The surface this binder covered on its target, a GIY-YIG domain-containing protein from Bacteria candidate phyla, was a patch of strands flanked by helices and loops, rich in arginine and lysine. The 94-residue minibinder laid its third helix across that patch, while its first helix touched a neighboring loop.

Target sequence: MRYVYILQSEQTGRYYIGQSAHPEKRLEEHNSGKTISTRSRGPWKIVLQQGYQTDKEARLTEIRLKKLKRRDIIAKMISEGVISLRGHGV

Starting binder: SLEALMRAFEARFDRFREIVEEGLALGYSDRGLARLREALARHDGTREETESLPPELRPRLEEIRTDFRSDVENEILLVEEERERRFLAALEAQ

Here is the predicted structure of the unmutated complex.
Amino acid sequence: MRYVYILQSEQTGRYYIGQSAHPEKRLEEHNSGKTISTRSRGPWKIVLQQGYQTDKEARLTEIRLKKLKRRDIIAKMISEGVISLRGHGV
Amino acid sequence: SLEALMRAFEARFDRFREIVEEGLALGYSDRGLARLREALARHDGTREETESLPPELRPRLEEIRTDFRSDVENEILLVEEERERRFLAALEAQ
């Protein structure tokens, strides 16, 4: 089971989009300053996560989220509690 | 030994992180972005090696690769966003 997860910086409001089998472990690593992309921008919190059956599904979703570049759409997903990308088969 | 293989793999990714640090030190420049993309390409080059190493290591190897890829991709997004913001601001100043 792979999770696509979204972190939000409590300091800046910026998003981080990742995938992991263990999102809570990754959150702890991000908040400890061990990761370049999240260092100095903490604290972070998980604002959304969603499980996928295969690595391919999780990776495709991660790619599509990163390509959206639409904070308003991400915020709506967070408020609804699901990652729902437009199109058939979502 | 399995430990030695893991340490070698981890050390390689430490070197890839050095490339990322160098790219970030170049700010939002074309060279900085190119260094970040180079780090990503080097990580991708470990895919076949991961498949050839003992299966016991594979979950941890894939974790390392996935975490690194995610981190660098997020950095590239941030750099690209700032470059676009600066470009638009420069156009408005003309």

All structures and binding effects here were computed, not measured. Each candidate was made from, and compared with, the best design so far, called the reference. Mutations always refer to the binder.

## Candidate 1: E21→M

E21→M was predicted to be neutral for binding. In helix 1, the glutamate had leaned against target I36 and formed a salt bridge with target R39. Methionine kept only the I36 contact, suggesting the bridge was dispensable. The starting design remained the reference.

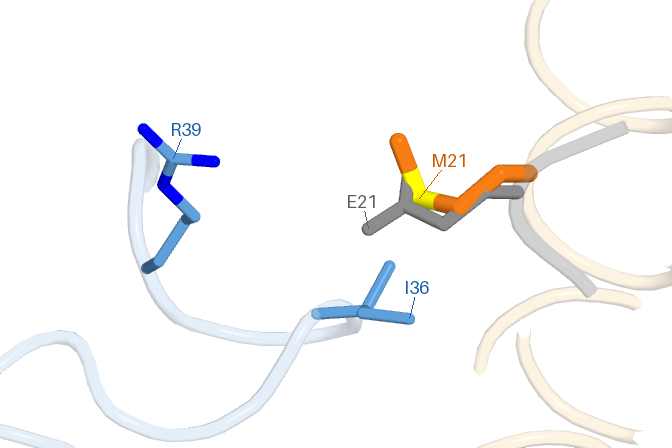
E21→M, with the old side chain gray, the new one orange, and target I36 and R39 blue. The close-ups each come from a single predicted structure, whose polar contacts are dashed; some don't hold up in repeat predictions, and the text doesn't count them.

## Candidate 2: L78→F

Versus the reference, L78→F bound better in the prediction. This helix 3 leucine had contacted only target R14, whereas phenylalanine also reached target S37 and R41. A broad, flat ring probably suited the long arginine side chains. This candidate became the reference.

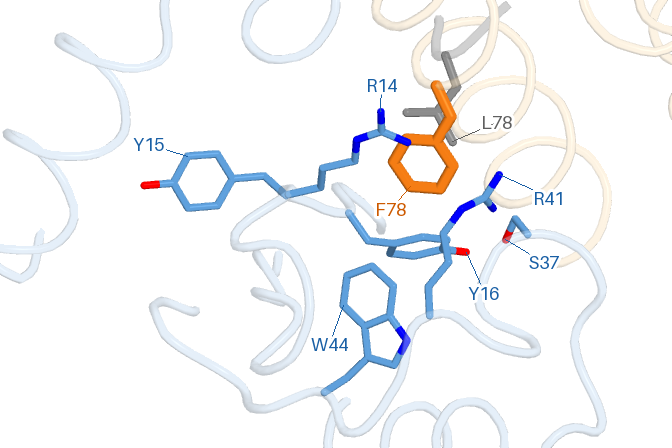
L78→F among target R14, S37 and R41.

## Candidate 3: E21→K/F78→Q/E80→I

Carrying E21→K/F78→Q/E80→I, the binder was expected to bind far worse. Glutamine traded the ring's packing for a hydrogen bond to target R41, while positions 21 and 80 lost their salt bridges to target R39 and K69, respectively. No single loss could be assigned the blame.

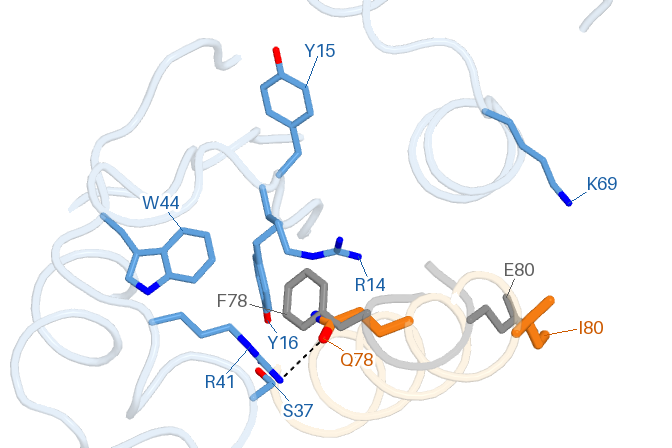
F78→Q and E80→I near target R14, R41 and K69.

## Candidate 4: R69→Y/L77→F/E82→A

R69→Y/L77→F/E82→A greatly weakened predicted binding. The original helix 3 residues had met target R59, K66 and R14, respectively, the last through a salt bridge. The candidate could not be placed reliably, so there were no new contacts to interpret.

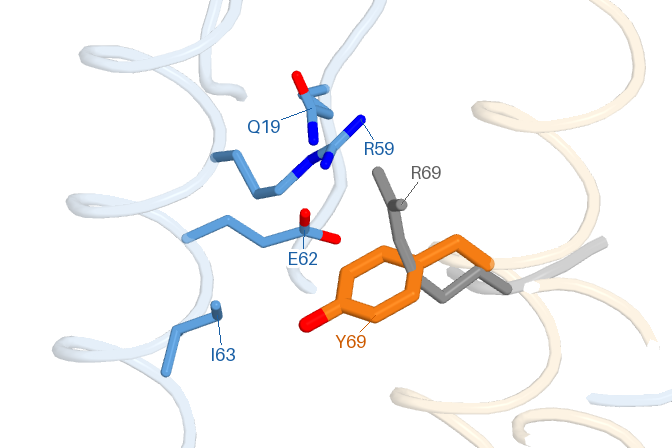
R69→Y with target Q19, R59 and E62.

## Candidate 5: E21→R

With E21→R, the binder was predicted to rank alongside the reference, which was kept. Arginine gave up the bridge to target R39 and only grazed target I36. Tolerance of even a charge reversal suggested that position 21 contributed little.

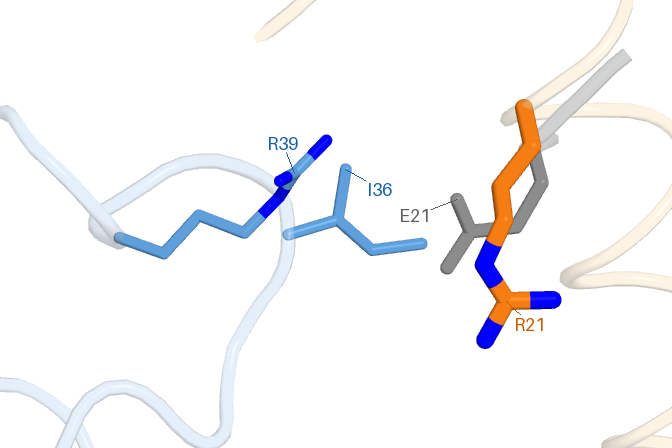
E21→R beside target I36 and R39.

## Candidate 6: S70→L/E80→D/E81→I

The binder bearing S70→L/E80→D/E81→I fell far short of the reference in modelled binding. Binder S70 had hydrogen-bonded to target E62, while the two glutamates had paired with target K69, R14 and R71. No dependable complex emerged, leaving crowding and lost charge pairing as guesses.

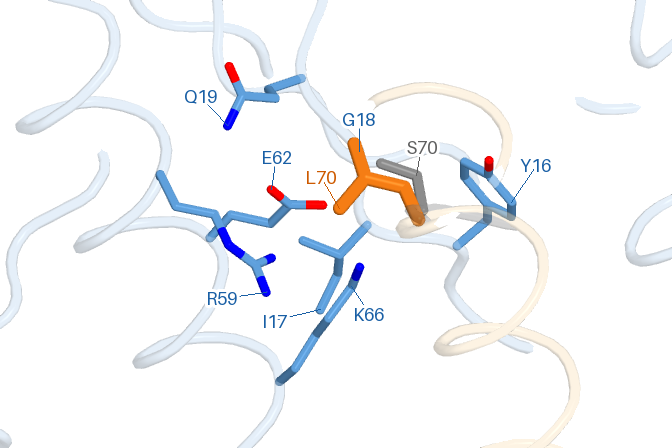
S70→L overlaid on the reference pose, near target Y16, E62 and K66.

## Candidate 7: D67→N/L77→D/F78→E

Applied to this binder, D67→N/L77→D/F78→E was predicted to be strongly detrimental. Asparagine replaced a salt bridge to target R26 with a hydrogen bond, and aspartate lost most of leucine's packing against target K66. Binder E78 gained bridges to target R14 and R41, but these apparently could not offset the combined losses.

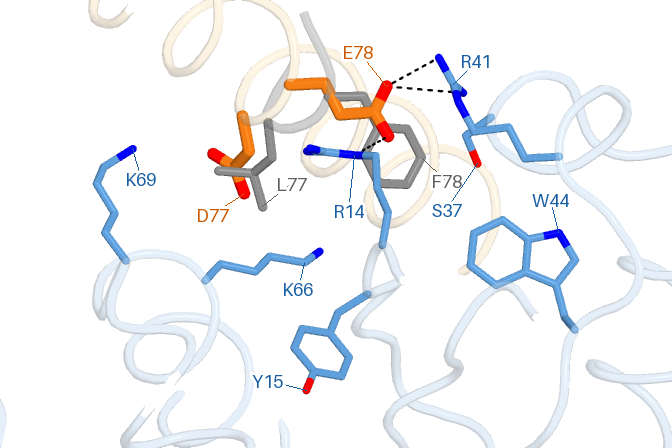
F78→E and L77→D with target R14, R41, K66 and K69.

## Candidate 8: D71→L

Compared with the reference, D71→L was computed to bind far worse. This helix 3 aspartate had hydrogen-bonded to target Y16, paired with target R26 and rested against target T35. Leucine merely brushed target Y16 and S37. As a lone mutation, it pointed to a site that needed a charged hydrogen-bond acceptor.

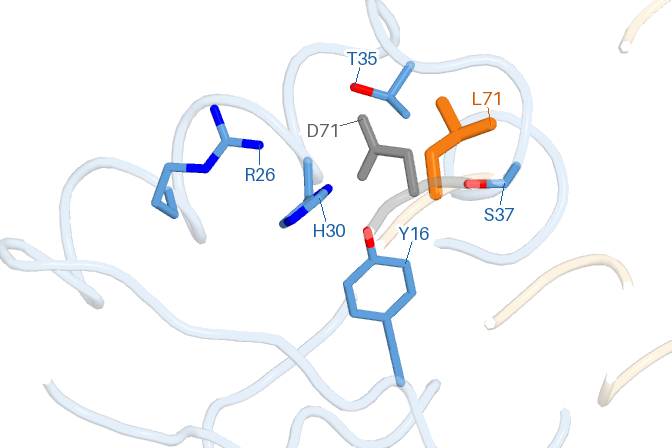
D71→L among target Y16, R26, T35 and S37.

## Candidate 9: F78→Y

Carrying F78→Y, the binder was expected to bind like the reference. Tyrosine stayed against target R14 and exchanged the other packing for a hydrogen bond to the backbone of target Y15. Either aromatic ring seemed to serve, and F78 was retained.

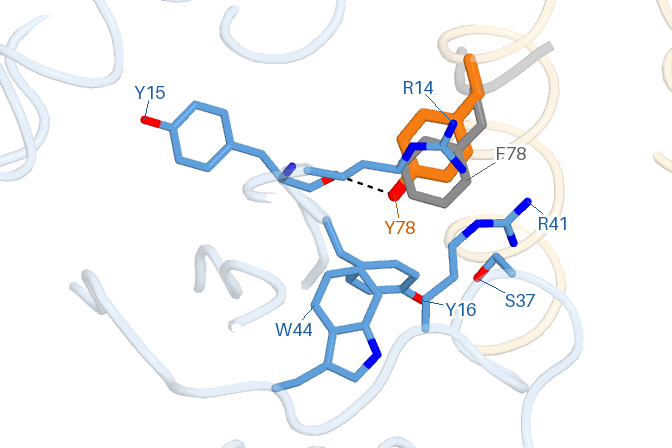
F78→Y near target R14, Y15 and R41.

## Candidate 10: E21→D/T66→Y/F78→Q

E21→D/T66→Y/F78→Q sharply reduced modelled binding. Binder T66 had sat against target Q19, and F78 against target R14, S37 and R41, but the new arrangement was too uncertain to read. Given the tolerance at position 21, the two helix 3 mutations were likelier causes.

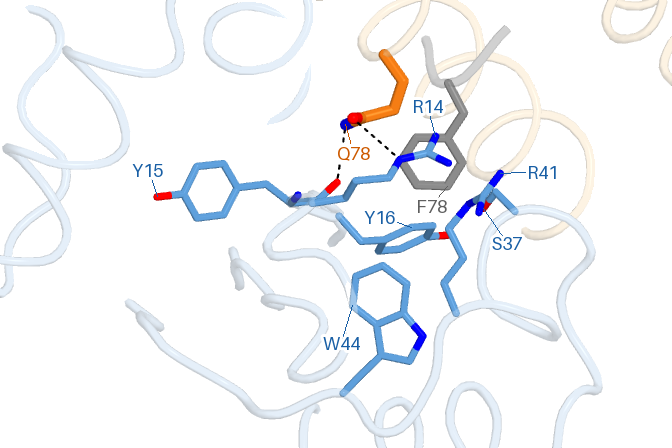
F78→Q with target R14, S37 and R41.

## Candidate 11: S70→F

With S70→F, predicted binding ranked far below the reference. Phenylalanine had no hydroxyl to replace serine's bond to target E62, and no trustworthy binding mode was found. The ring was probably too large for a spot so near the target's strand.

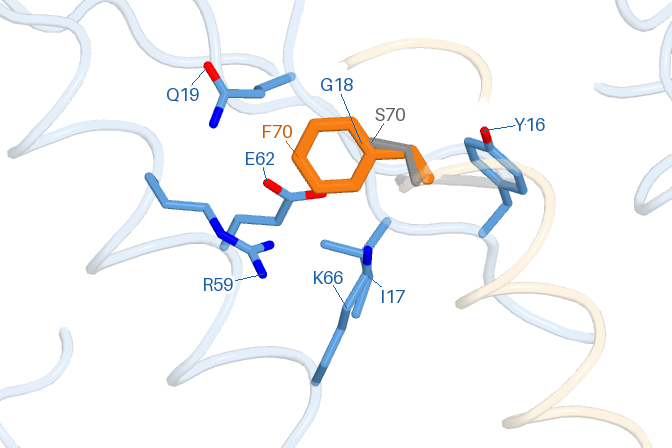
S70→F overlaid on the reference pose, beside target I17, G18 and E62.

## Candidate 12: R69→K/S70→D/E81→S

The binder bearing R69→K/S70→D/E81→S was predicted to underperform the reference badly. Binder D70 bonded to the backbone of target Q19 and paired with target K66, but brought negative charge close to target E62. The new lysine bridged to that same glutamate instead of contacting target R59, and binder S81 lost the bridges to target R14 and R71. Repulsion and lost contacts may have outweighed the gains.

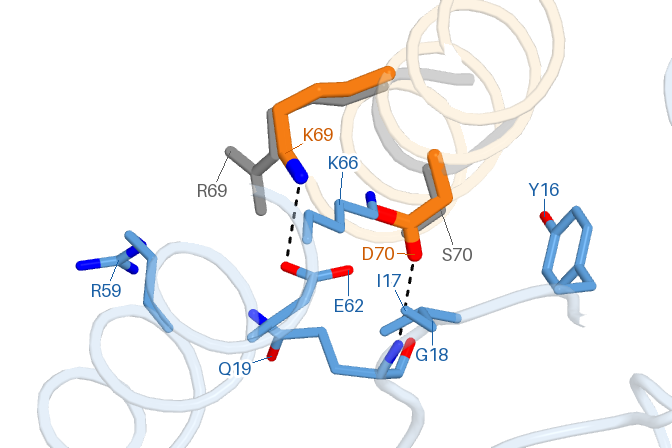
S70→D and R69→K near target Q19, R59, E62 and K66.

## Candidate 13: E21→I/L24→Y/F78→E

E21→I/L24→Y/F78→E was predicted to be very harmful to binding. Both new helix 1 residues still touched target I36, though binder V20 no longer did. Binder E78 again paired with target R14 and R41, hinting that charge was a poor substitute for the ring, although this mutation was never tried alone.

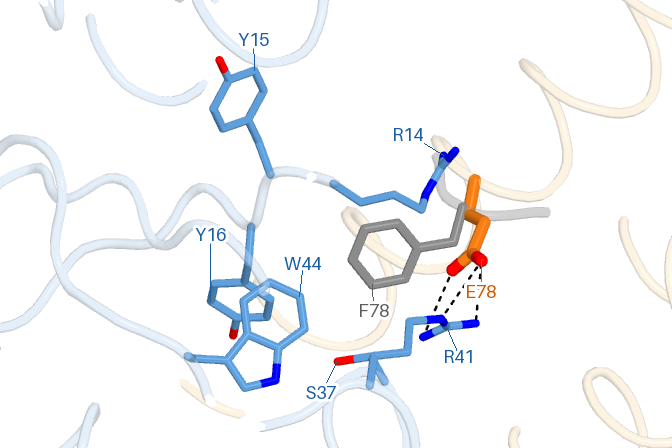
F78→E among target R14, S37 and R41.

## Candidate 14: S70→W

Versus the reference, S70→W bound far worse in the model. The hydroxyl that had engaged target E62 was gone, and the binder's placement became uncertain. As with leucine and phenylalanine, lack of room was a plausible reason.

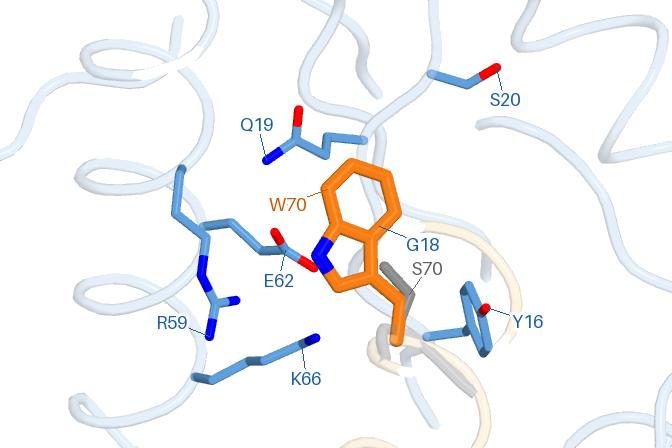
S70→W overlaid on the reference pose, near target G18, Q19 and E62.

## Candidate 15: R69→K

Carrying R69→K, the binder was expected to bind worse. Arginine had lain against target R59 despite their like charges, whereas lysine here found no steady partner. Flat guanidinium groups can stack, which might explain why keeping the charge was not enough.

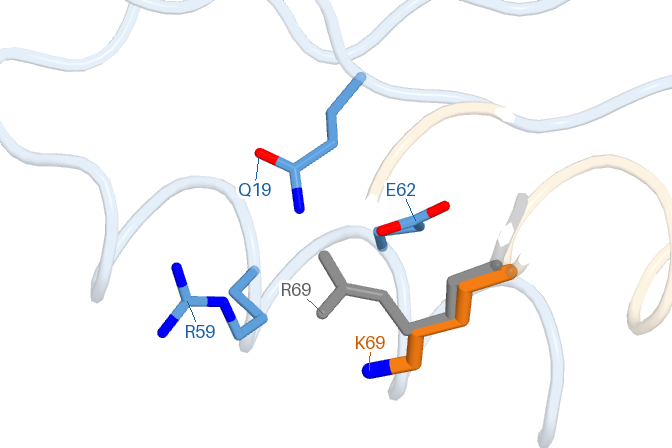
R69→K beside target Q19, R59 and E62.

## Candidate 16: E63→A/N74→D/E80→G

E63→A/N74→D/E80→G severely weakened computed binding. Binder E63 had only skimmed target K25, but binder N74 had contacted target Y16 and hydrogen-bonded to the backbone of target I17. Aspartate lacked asparagine's donor group, while glycine removed the partner for target K69 and could have loosened helix 3. Without a reliable complex, these explanations stayed tentative.

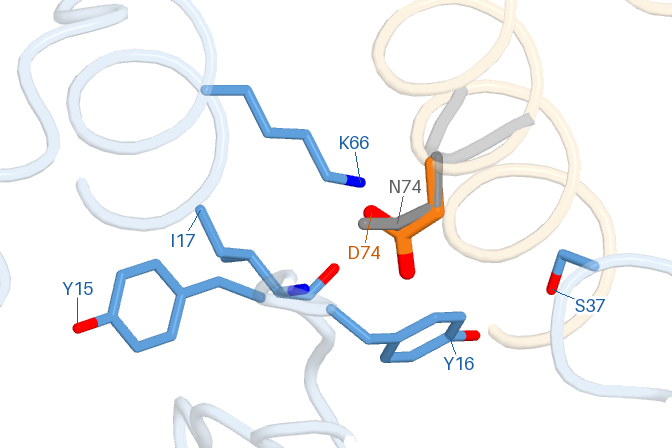
N74→D overlaid on the reference pose, with target Y16 and I17.

## Candidate 17: L24→I/H43→R/S70→T

With L24→I/H43→R/S70→T, the binder ranked above the reference in predicted binding and replaced it. Isoleucine kept the contact with target I36, threonine kept the hydrogen bond to target E62, and position 43, in helix 2, had no steady target contact before or after. Binder R69 gained a bridge to target E62 but also neared positive target K66, while binder V20, E21 and F78 lost contacts. These shifts did not clearly explain the gain, and no mutation could be credited alone.

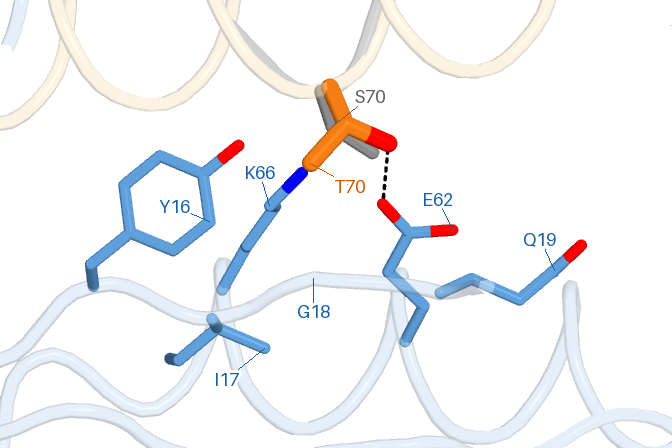
S70→T among target Y16, I17, E62 and K66.

## The final design and what the predictions favored

The best design was candidate 17, carrying L24→I/H43→R/S70→T/L78→F. It was predicted to bind far better than the start, with a confidently modelled interface.

Final binder: SLEALMRAFEARFDRFREIVEEGIALGYSDRGLARLREALARRDGTREETESLPPELRPRLEEIRTDFRTDVENEILFVEEERERRFLAALEAQ

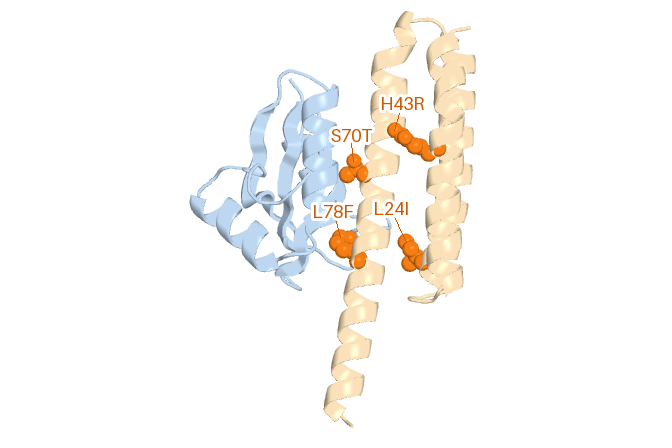
The final complex, with the target pale blue, the binder pale orange, and side chains differing from the start as orange spheres.

The predictions favored an interface carried by helix 3. On the binder, the clearest preferences were aspartate at 71 for target Y16 and R26, an aromatic ring at 78, a small hydroxyl side chain at 70 for target E62, and arginine over lysine at 69. Helix 1 supplied packing against target I36, with considerable freedom at position 21.

Less directly, the combined mutations supported keeping binder N74 against the target's strand, binder L77 against target K66, and acids at 67, 80 and 81 opposite target R26, K69 and R14. The predictions argued against bulk at 70, a hydrophobic replacement at 71 and, more tentatively, trading the ring at 78 for glutamine or glutamate, even on so positively charged a surface.